# Redesigning a nanobody against a Bacteroides toprim domain-containing protein

Target, a toprim domain-containing protein from Bacteroides (possibly a single domain of it): MDRRQSSVLVFEGFMDYLSYLALKKGQAVPDCVVLNSVANLPKAVDILRSYGQVCCFLDNDEAGRKAVEDIGRQCEKVIDKAVHYLPHKDLNEFLQERIKSSLADRTKLGQACG

Starting nanobody, numbered sequentially rather than by an antibody scheme: QVQLVESGGGSVQAGGSLRLSCAASGSTDRVEALGWFRQAPGKEREGVAALSPLLDNTYYADSVKGRFTVSLDNAKNTVYLQMNSLKPEDTALYYCAARGKWSFDYLTFRYYDYWGQGTQVTVSA

Modelled complex:
């Protein structure tokens, strides 16, 4: 199967993957790889290379940044998604904070239009 | 801190297509959502389509579902709105917008902080 026209998502931990699914709210989900540790990246590289684009949801720390760089050396196109959840360490922490902030807001403008 | 530049507006006959572009620059790593809004004369600005760069989720107003497609080119920091099967009621000034603060509602203009100048789309019968 030719995956050169599709994306794969790479998560550091399982909780980050679950957080992504929660945020997707049922929209289409690309193929995903969960490393369980960036130390496992070498085992995944051949799979990642089969895709046209790799989107990384790794931790905002030195090991995560090095992993993104290493993937970028070995894969055609790499997009670092971790910049979008700064300053949070990971996607799960980002989700928890956003849910907390959203619950503090009692009014949703889309529901109140009229 | 985020600059948005729209292009691609114009005139087209009903049933035709147009593609709008919005180039984003500045502090784009803090952008939580990018959206297209439109405003017809005498009407309130309404959400058309939006995209989450983090999730690559897309959101559409019911009136454009199946006809419009929003997409993002990460390398160019450019969001596109492909508008197919255009109708006269799609005539409006189209704005690109960006927000930094997350919200569940992607199509409400009041949650967006940064705005382009707008590009006119005119659809004749």
């Amino acid at each position: 199967m030719d995956r050169r026209q599709s994306s794969v998502l790479v998560f550091e931990g399982f909780m980050d993957y679950l957080s992504y699914l929660a945020l997707k709210k049922g929209q289409a989900v690309p193929d995903c790889v969960v490393l369980n540790s960036v130390a496992n990246l070498p085992k995944a590289v051949d799979i990642l290379r089969s895709y046209g684009q790799v989107c990384c949801f790794l931790d905002n720390d030195e090991a995560g940044r090095k992993a993104v760089e290493d993937i970028g050396r070995q894969c055609e196109k790499v997009i670092d998604k971790a910049v979008h959840y700064l300053p949070h360490k990971d996607l799960n922490e980002f989700l928890q904070e956003r849910i907390k902030s959203s619950l503090a807001d009692r009014t949703k403008l889309g529901q109140a239009c009229g | 801190q985020v600059q948005l530049v729209e292009s691609g507006g114009g005139s087209v006959q009903a049933g035709g297509s147009l593609r709008l572009s919005c180039a984003a620059s500045g502090s784009t790593d803090r952008v939580e959502a990018l959206g297209w809004f439109r405003q017809a004369p005498g009407k309130e600005r309404e959400g058309v389509a939006a995209l989450s760069p983090l999730l690559d989720n897309t959101y559409y107003a019911d009136s454009v579902k199946g006809r419009f497609t929003v997409s993002l080119d990460n390398a160019k920091n450019t969001v596109y709105l492909q508008m197919n099967s255009l109708k006269p009621e799609d005539t409006a000034l189209y704005y690109c917008a960006a927000r930094g603060k997350w919200s569940f509602d992607y199509l409400t203009f009041r949650y967006y902080d940064y705005w382009g100048q707008g590009t006119q789309v005119t659809v004749s019968a």

All structures and outcomes here come from computed predictions, not from measurements of binding.

## Design 1

Problem: The starting nanobody is the first baseline. What happens when D29→Q + D56→N removes a negative charge from each of its CDR1 and CDR2 loops?

Solution: Predicted binding is weaker. Binder D56 forms a salt bridge with target K81, whereas neutral N56 only grazes target K24. Binder Q29 settles against target V83, which D29 merely brushes. The lost charge pair is the likelier cause, though the two substitutions are not tested separately.

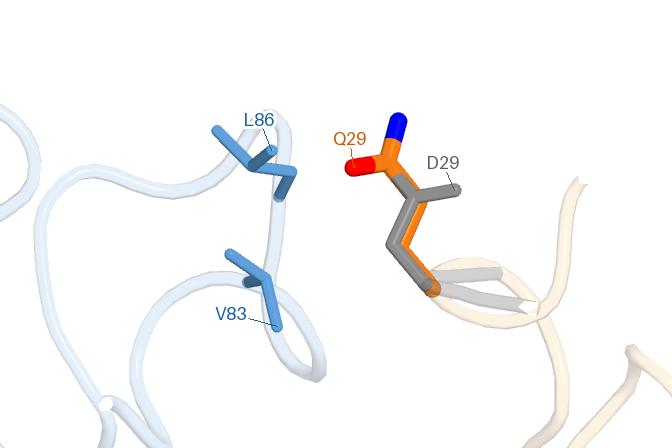
D29→Q near target V83 and L86, with the old side chain gray, the new one orange and target residues blue, as in all close-ups. The close-ups each come from a single predicted structure, whose polar contacts are dashed; the text goes by what most predictions agree on, which may be fewer bonds.

## Design 2

Problem: How does the binder fare with two smaller side chains in CDR3, W102→F + T108→S?

Solution: Predicted binding is about the same, so the baseline stays. Binder F102 lies against target R98, as the tryptophan does, and also reaches target L23, suggesting that a smaller aromatic ring can serve here. Binder position 108 has no lasting contact with either side chain.

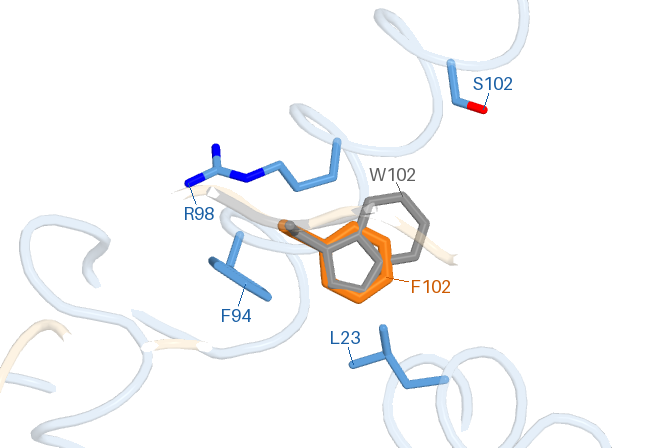
W102→F among target L23, F94, R98 and S102.

## Design 3

Problem: P53→L + Y111→G replaces a CDR2 proline and strips a side chain from CDR3. What follows?

Solution: There is little change in predicted binding, and neither substitution is kept. Binder L53 retains the backbone hydrogen bond to target K81 and adds contact with target H84, while binder W102 picks up target F94. These additions bring no evident benefit. Binder position 111 makes no steady contact before or after.

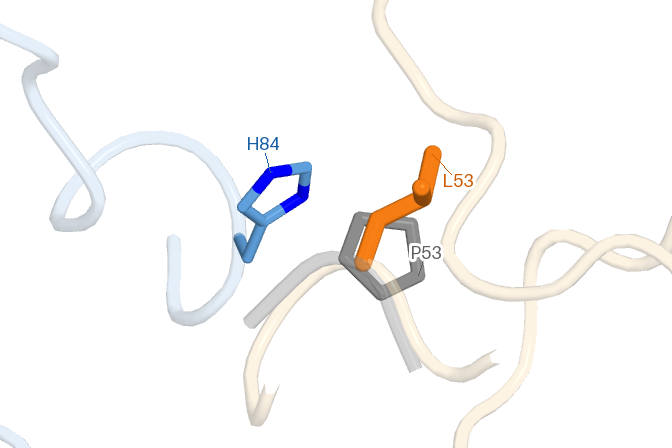
P53→L beside target H84.

## Design 4

Problem: What comes of D29→I + N57→Q, which puts a hydrophobic residue in CDR1 and lengthens a CDR2 amide?

Solution: Predicted binding stays roughly level, leaving the baseline in place. Binder Q57 hydrogen-bonds to target K24 and Q27, but N57's bond to the K24 backbone goes, as does binder T58's backbone bond to target Q27. Binder I29 has no steady partner, although neighbouring R30 gains a bond to the backbone of target L86. Gains and losses may cancel.

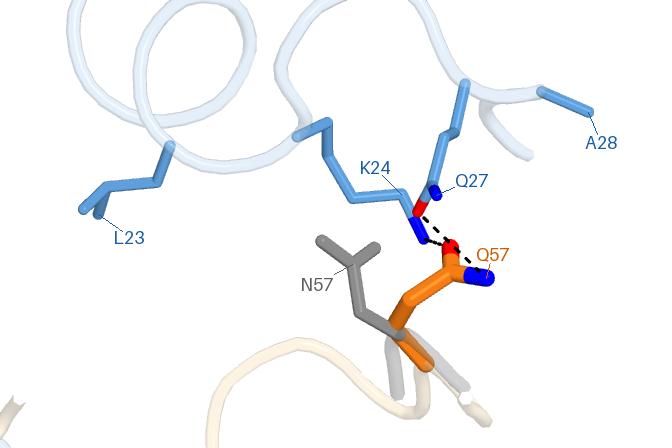
N57→Q with target L23, K24, Q27 and A28.

## Design 5

Problem: W102→F + Y111→K pairs the smaller CDR3 ring with a new positive charge. Does predicted binding shift?

Solution: It is essentially unchanged, and so is the baseline. Binder F102 again touches target L23 and R98, while binder K111 finds no stable partner. Together with design 3, this suggests that position 111 matters little to the interface.

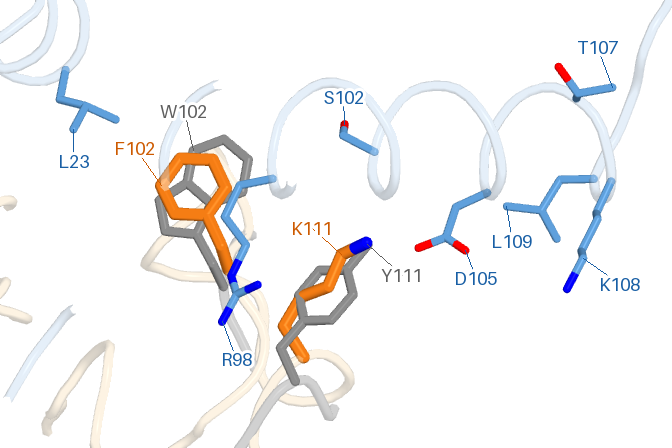
W102→F + Y111→K, with target residues including L23, R98, S102 and D105.

## Design 6

Problem: Within CDR2, L54→V + N57→Y shortens one side chain and enlarges another. What is the result?

Solution: Predicted binding is much weaker, and the binder can no longer be placed reliably. In the baseline, binder L54 sits in a largely hydrophobic pocket of target F57, H84, Y85, L91 and F94, and binder N57 hydrogen-bonds to target K24. Valine may underfill the pocket, and tyrosine may not fit where the small amide does. Either could be responsible.

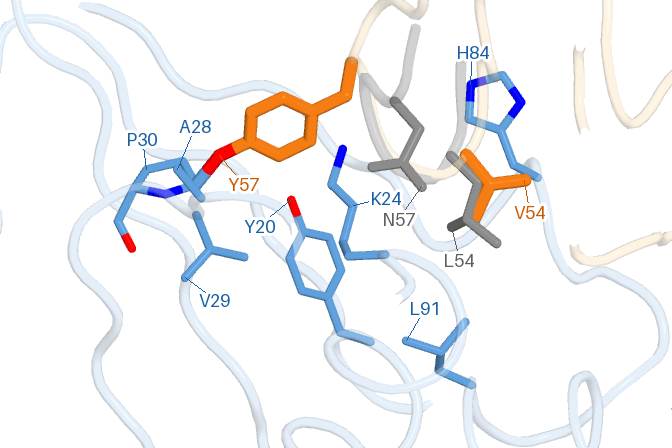
L54→V + N57→Y, with target residues including Y20, K24, H84 and L91.

## Design 7

Problem: What if CDR3 trades a ring for an acid and gains a hydrophobic residue further along, through F104→D + T108→I?

Solution: Predicted binding is comparable to that of the baseline, which is retained. The binder docks differently, however. Its F104 rests on target K25, whereas D104 has no steady contact, and its new I108 meets target Y20 and F57. With the whole pose altered, this says little about either position in the original arrangement.

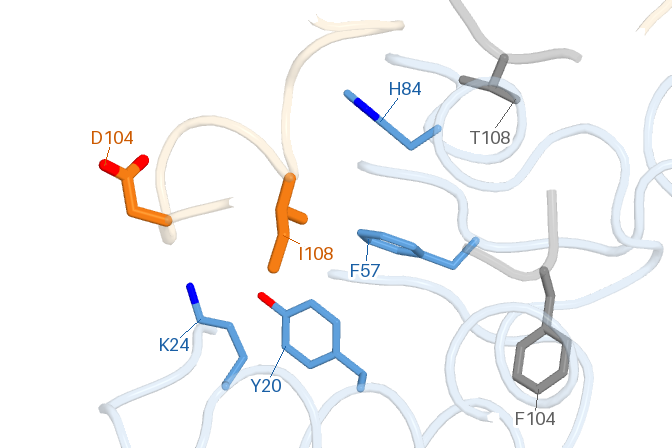
F104→D + T108→I, with the old binder laid onto the new pose, near target Y20, K24, F57 and H84.

## Design 8

Problem: P53→L + L55→V changes the CDR2 residues on both sides of binder L54. How does this design compare?

Solution: Predicted binding is stronger, and this becomes the baseline. Binder V55 keeps the leucine's contacts with target Y20 and L23 and its backbone bond to target K24, and now also nestles against K24. Binder L53 preserves the backbone bond to target K81. Elsewhere, binder W102 gains target F94, while binder L54 loses target F57.

The compact valine may seat the loop better. P53→L makes no evident difference alongside Y111→G in design 3, but valine is never tried alone, so the credit belongs to the pair.

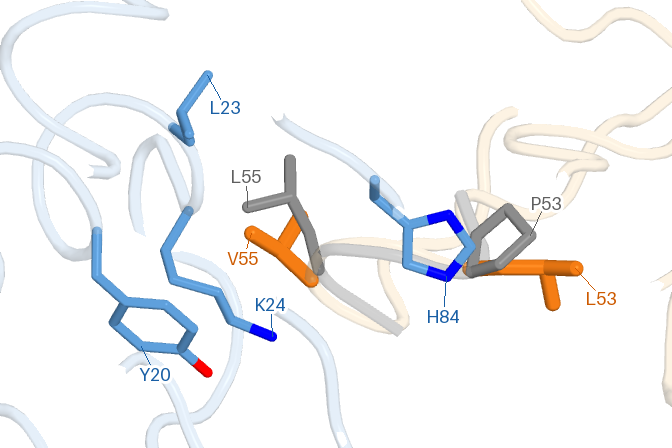
P53→L + L55→V with target Y20, L23, K24 and H84.

## Design 9

Problem: On the baseline carrying L53 and V55, what is the effect of L54→Q + Y111→T, an amide in CDR2 and a smaller residue in CDR3?

Solution: The design has far weaker predicted binding and no dependable pose. Baseline L54 lies among target H84, L91 and F94, where burying a polar amide would probably be costly. Binder Y111 has no steady contact and tolerates earlier substitutions, so suspicion falls on position 54.

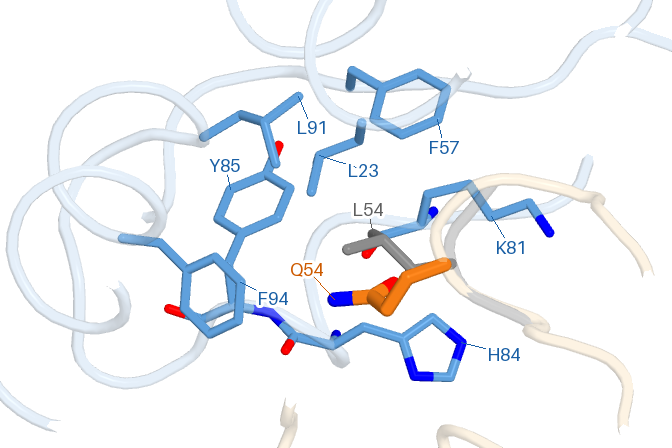
L54→Q laid onto the baseline's pose, with target residues including F57, H84, L91 and F94.

## Design 10

Problem: L54→E + Y111→F puts an acid at position 54 and keeps a ring at 111. How does that play out?

Solution: Again predicted binding is much weaker, with no trustworthy placement. Binder position 111 loses only a hydroxyl, while glutamate would have to shed water to enter the leucine's hydrophobic site. Target K81 is nearby but apparently cannot compensate. Without a reliable structure, this remains an inference.

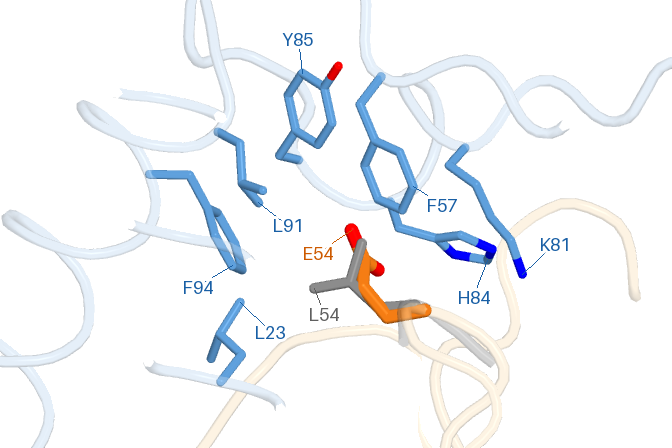
L54→E laid onto the baseline's pose, with target residues including K81, H84, L91 and F94.

## Design 11

Problem: What does V31→A + D105→L do, trimming a CDR1 side chain and making a CDR3 acid hydrophobic?

Solution: It makes predicted binding weaker. Binder A31 forms a backbone hydrogen bond to target H84, which V31 only skims, and binder L54 regains target F57 and Y85. Binder position 105 has no steady contact in either form. The contacts do not explain the decline.

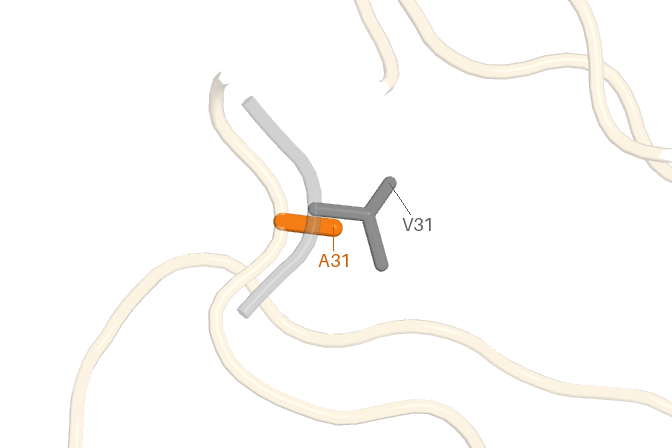
V31→A, with no target residue close enough to be drawn.

## Design 12

Problem: V31→S + W102→M brings a small polar residue to CDR1 and a flexible chain to CDR3. Which way does the prediction go?

Solution: Toward weaker predicted binding. Binder M102 keeps the tryptophan's contacts with target F94 and R98 but exchanges target L23 for E97. Binder S31 makes the backbone bond to target H84, binder E32 gains a salt bridge with target R98, and binder L54 regains target F57 and Y85. Losing the ring at 102 or hydrophobic bulk at 31 may outweigh these additions.

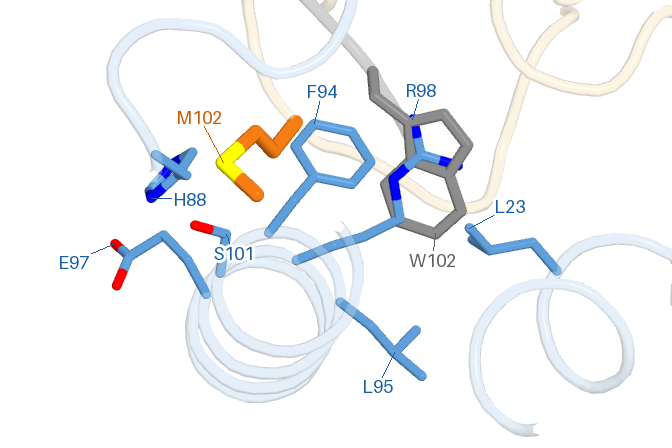
W102→M, with target residues including L23, F94, E97 and R98.

## Design 13

Problem: In CDR1, V31→I + E32→N adds a carbon at one position and removes a charge at the next. What is the outcome?

Solution: Predicted binding is much stronger, and both substitutions join the baseline. Binder I31 makes a backbone hydrogen bond to target H84, and binder N32 lightly touches that histidine, where E32 has no steady contact. Binder F104 also gains contact with target R98.

The hydrogen bond alone is an unlikely explanation, since alanine and serine make it too. Isoleucine may support the loop better, or removing the acid may help, but the two effects cannot be separated.

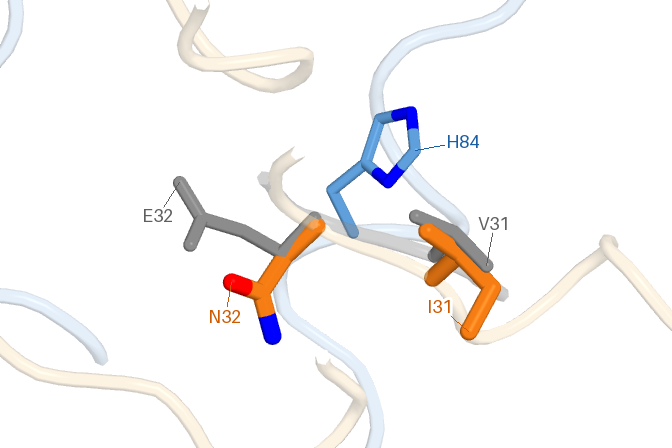
V31→I + E32→N beside target H84.

## Design 14

Problem: With I31 and N32 in place, what happens when N57→F + T58→L turns two polar CDR2 residues hydrophobic?

Solution: Predicted binding becomes far weaker, and no convincing pose emerges. Baseline N57 hydrogen-bonds to target K24 and to the backbone of target L23 and K24, which a phenylalanine side chain cannot do. Binder T58 bonds to target Q27 through its backbone, so leucine could in principle keep that link. As in design 6, a ring at 57 is a plausible but unproven culprit.

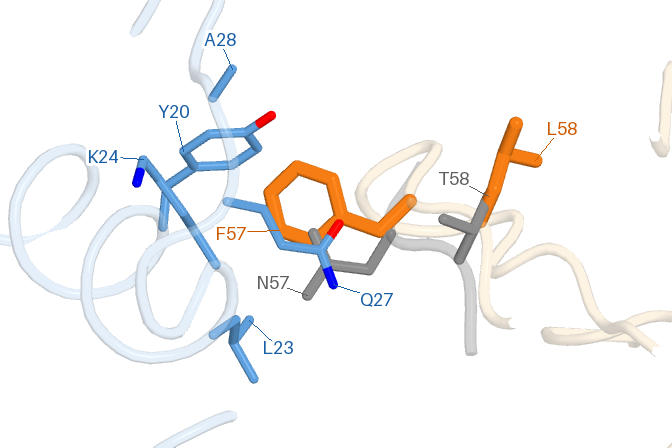
N57→F + T58→L with target Y20, L23, K24, Q27 and A28.

## Design 15

Problem: D29→E + D56→Y lengthens the CDR1 acid and swaps the CDR2 acid for a ring. How does it fare?

Solution: Much weaker binding is predicted. Binder Y56 touches and hydrogen-bonds to target K81, but the salt bridge is gone. Binder I31 also loses its bond to target H84, and binder L54 loses target F94. Binder E29 grazes target V83 and H84 just as D29 does. Read with design 1, this suggests that K81 favors a negatively charged partner at position 56.

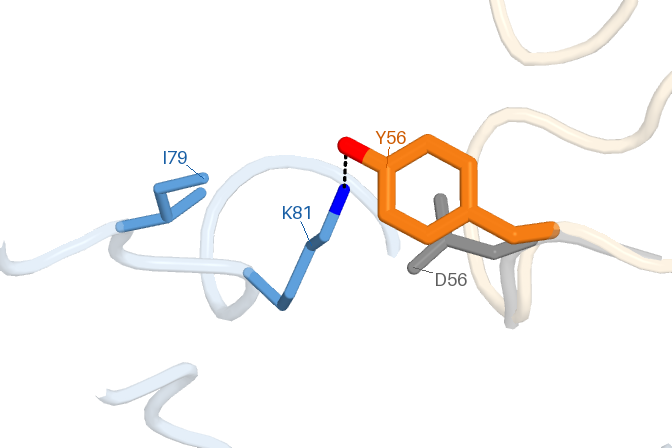
D56→Y near target I79 and K81.

## Design 16

Problem: What results from L53→D + W102→Y, which adds an acid to CDR2 and changes an aromatic in CDR3?

Solution: Predicted binding is far weaker. Binder D53 gains a salt bridge with target K81 and a hydrogen bond to target H84, yet binder I31 loses its bond to H84 and binder L54 loses target F94. Binder Y102 holds target F94 and R98 but not L23. The new polar links may come at the price of disturbing their neighbours.

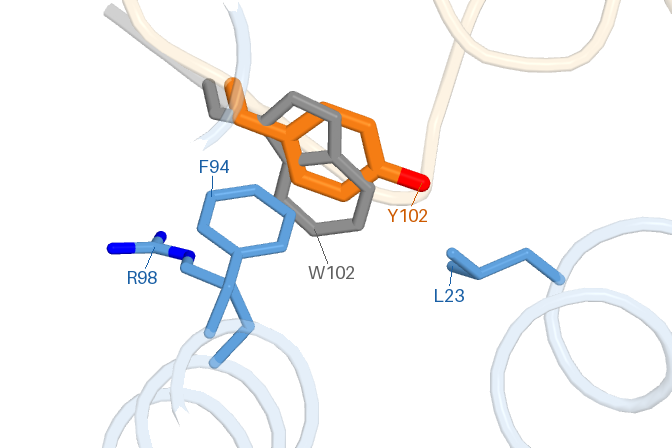
W102→Y with target L23, F94 and R98.

## Design 17

Problem: How does the same tyrosine do with a CDR3 companion, in R99→S + W102→Y?

Solution: This pair gives weaker predicted binding. Binder Y102 again lacks the contact with target L23, while keeping target F94 and R98. Binder position 99 has no steady target contact either way, and binder N32 gains a hydrogen bond to target H84. Tyrosine may span the patch less well than tryptophan, though R99 could also matter for loop shape.

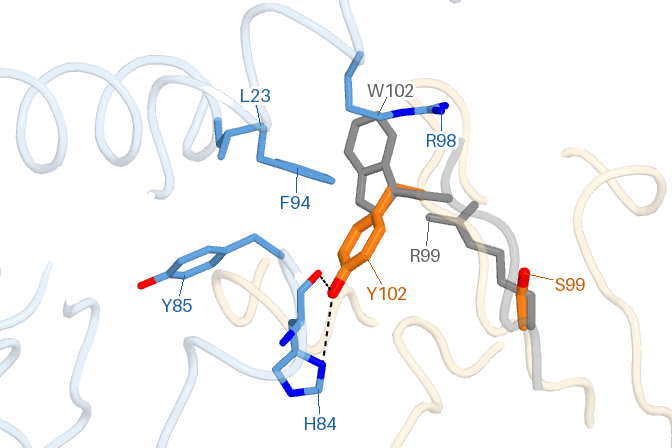
R99→S + W102→Y with target L23, H84, Y85, F94 and R98.

## Design 18

Problem: I31→F + F104→P adds a ring to CDR1 and takes an aromatic from CDR3. What is the net effect?

Solution: Predicted binding is weaker. Baseline F104 lies along target helix residues L95, R98, I99 and S102, and proline holds none of them. Binder F31 retains the backbone bond to target H84. The lost helix packing is the most visible explanation, although the extra bulk at 31 may contribute.

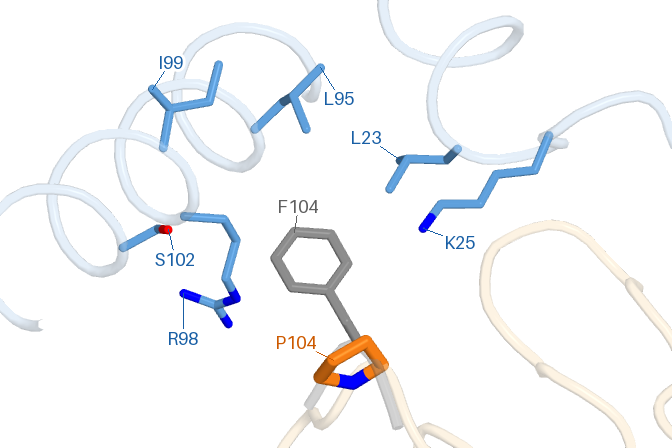
F104→P, with target residues including L95, R98, I99 and S102.

## The final design and what the target favors

Design 13 is the best overall. It carries V31→I + E32→N + P53→L + L55→V, with much stronger predicted binding than the starting nanobody and a confidently modelled interface.

Final sequence: QVQLVESGGGSVQAGGSLRLSCAASGSTDRINALGWFRQAPGKEREGVAALSLLVDNTYYADSVKGRFTVSLDNAKNTVYLQMNSLKPEDTALYYCAARGKWSFDYLTFRYYDYWGQGTQVTVSA

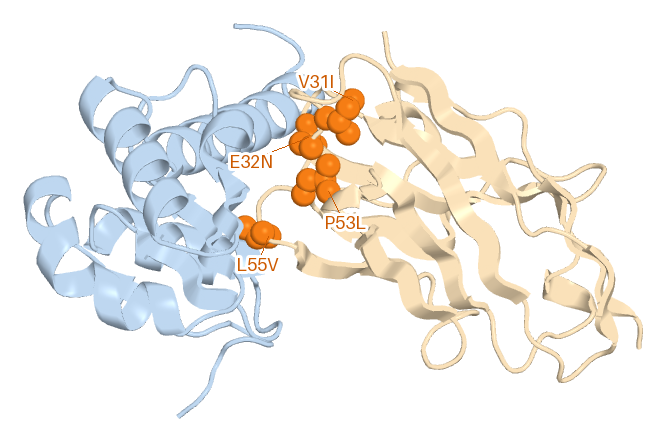
The whole final complex, with the target pale blue, the binder pale orange and side chains that differ from the start as orange spheres.

The predictions favor an interface built around CDR2. Binder position 54 suits leucine, set among target H84, L91 and F94. Position 56 suits an acid facing target K81, and position 57 an amide that can hydrogen-bond around target K24. Binder L53 and V55 are favored together, and they and T58 make backbone bonds to target K81, K24 and Q27, respectively.

In CDR3, the predictions favor a largely nonpolar aromatic at 102, spanning target L23, F94 and R98, and, in the final pose, phenylalanine at 104 against the target helix from L95 to S102. In CDR1, they favor the pair I31 and N32 beside target H84.

Every design changes two residues, so the cautions are inferences. The predictions argue against a shorter, polar or charged residue at binder position 54, a neutral one at 56, a ring at 57, an acid at 53 and a very small residue at 31. They also argue against judging a substitution by its new contacts alone, since added hydrogen bonds and salt bridges repeatedly accompany weaker predicted binding.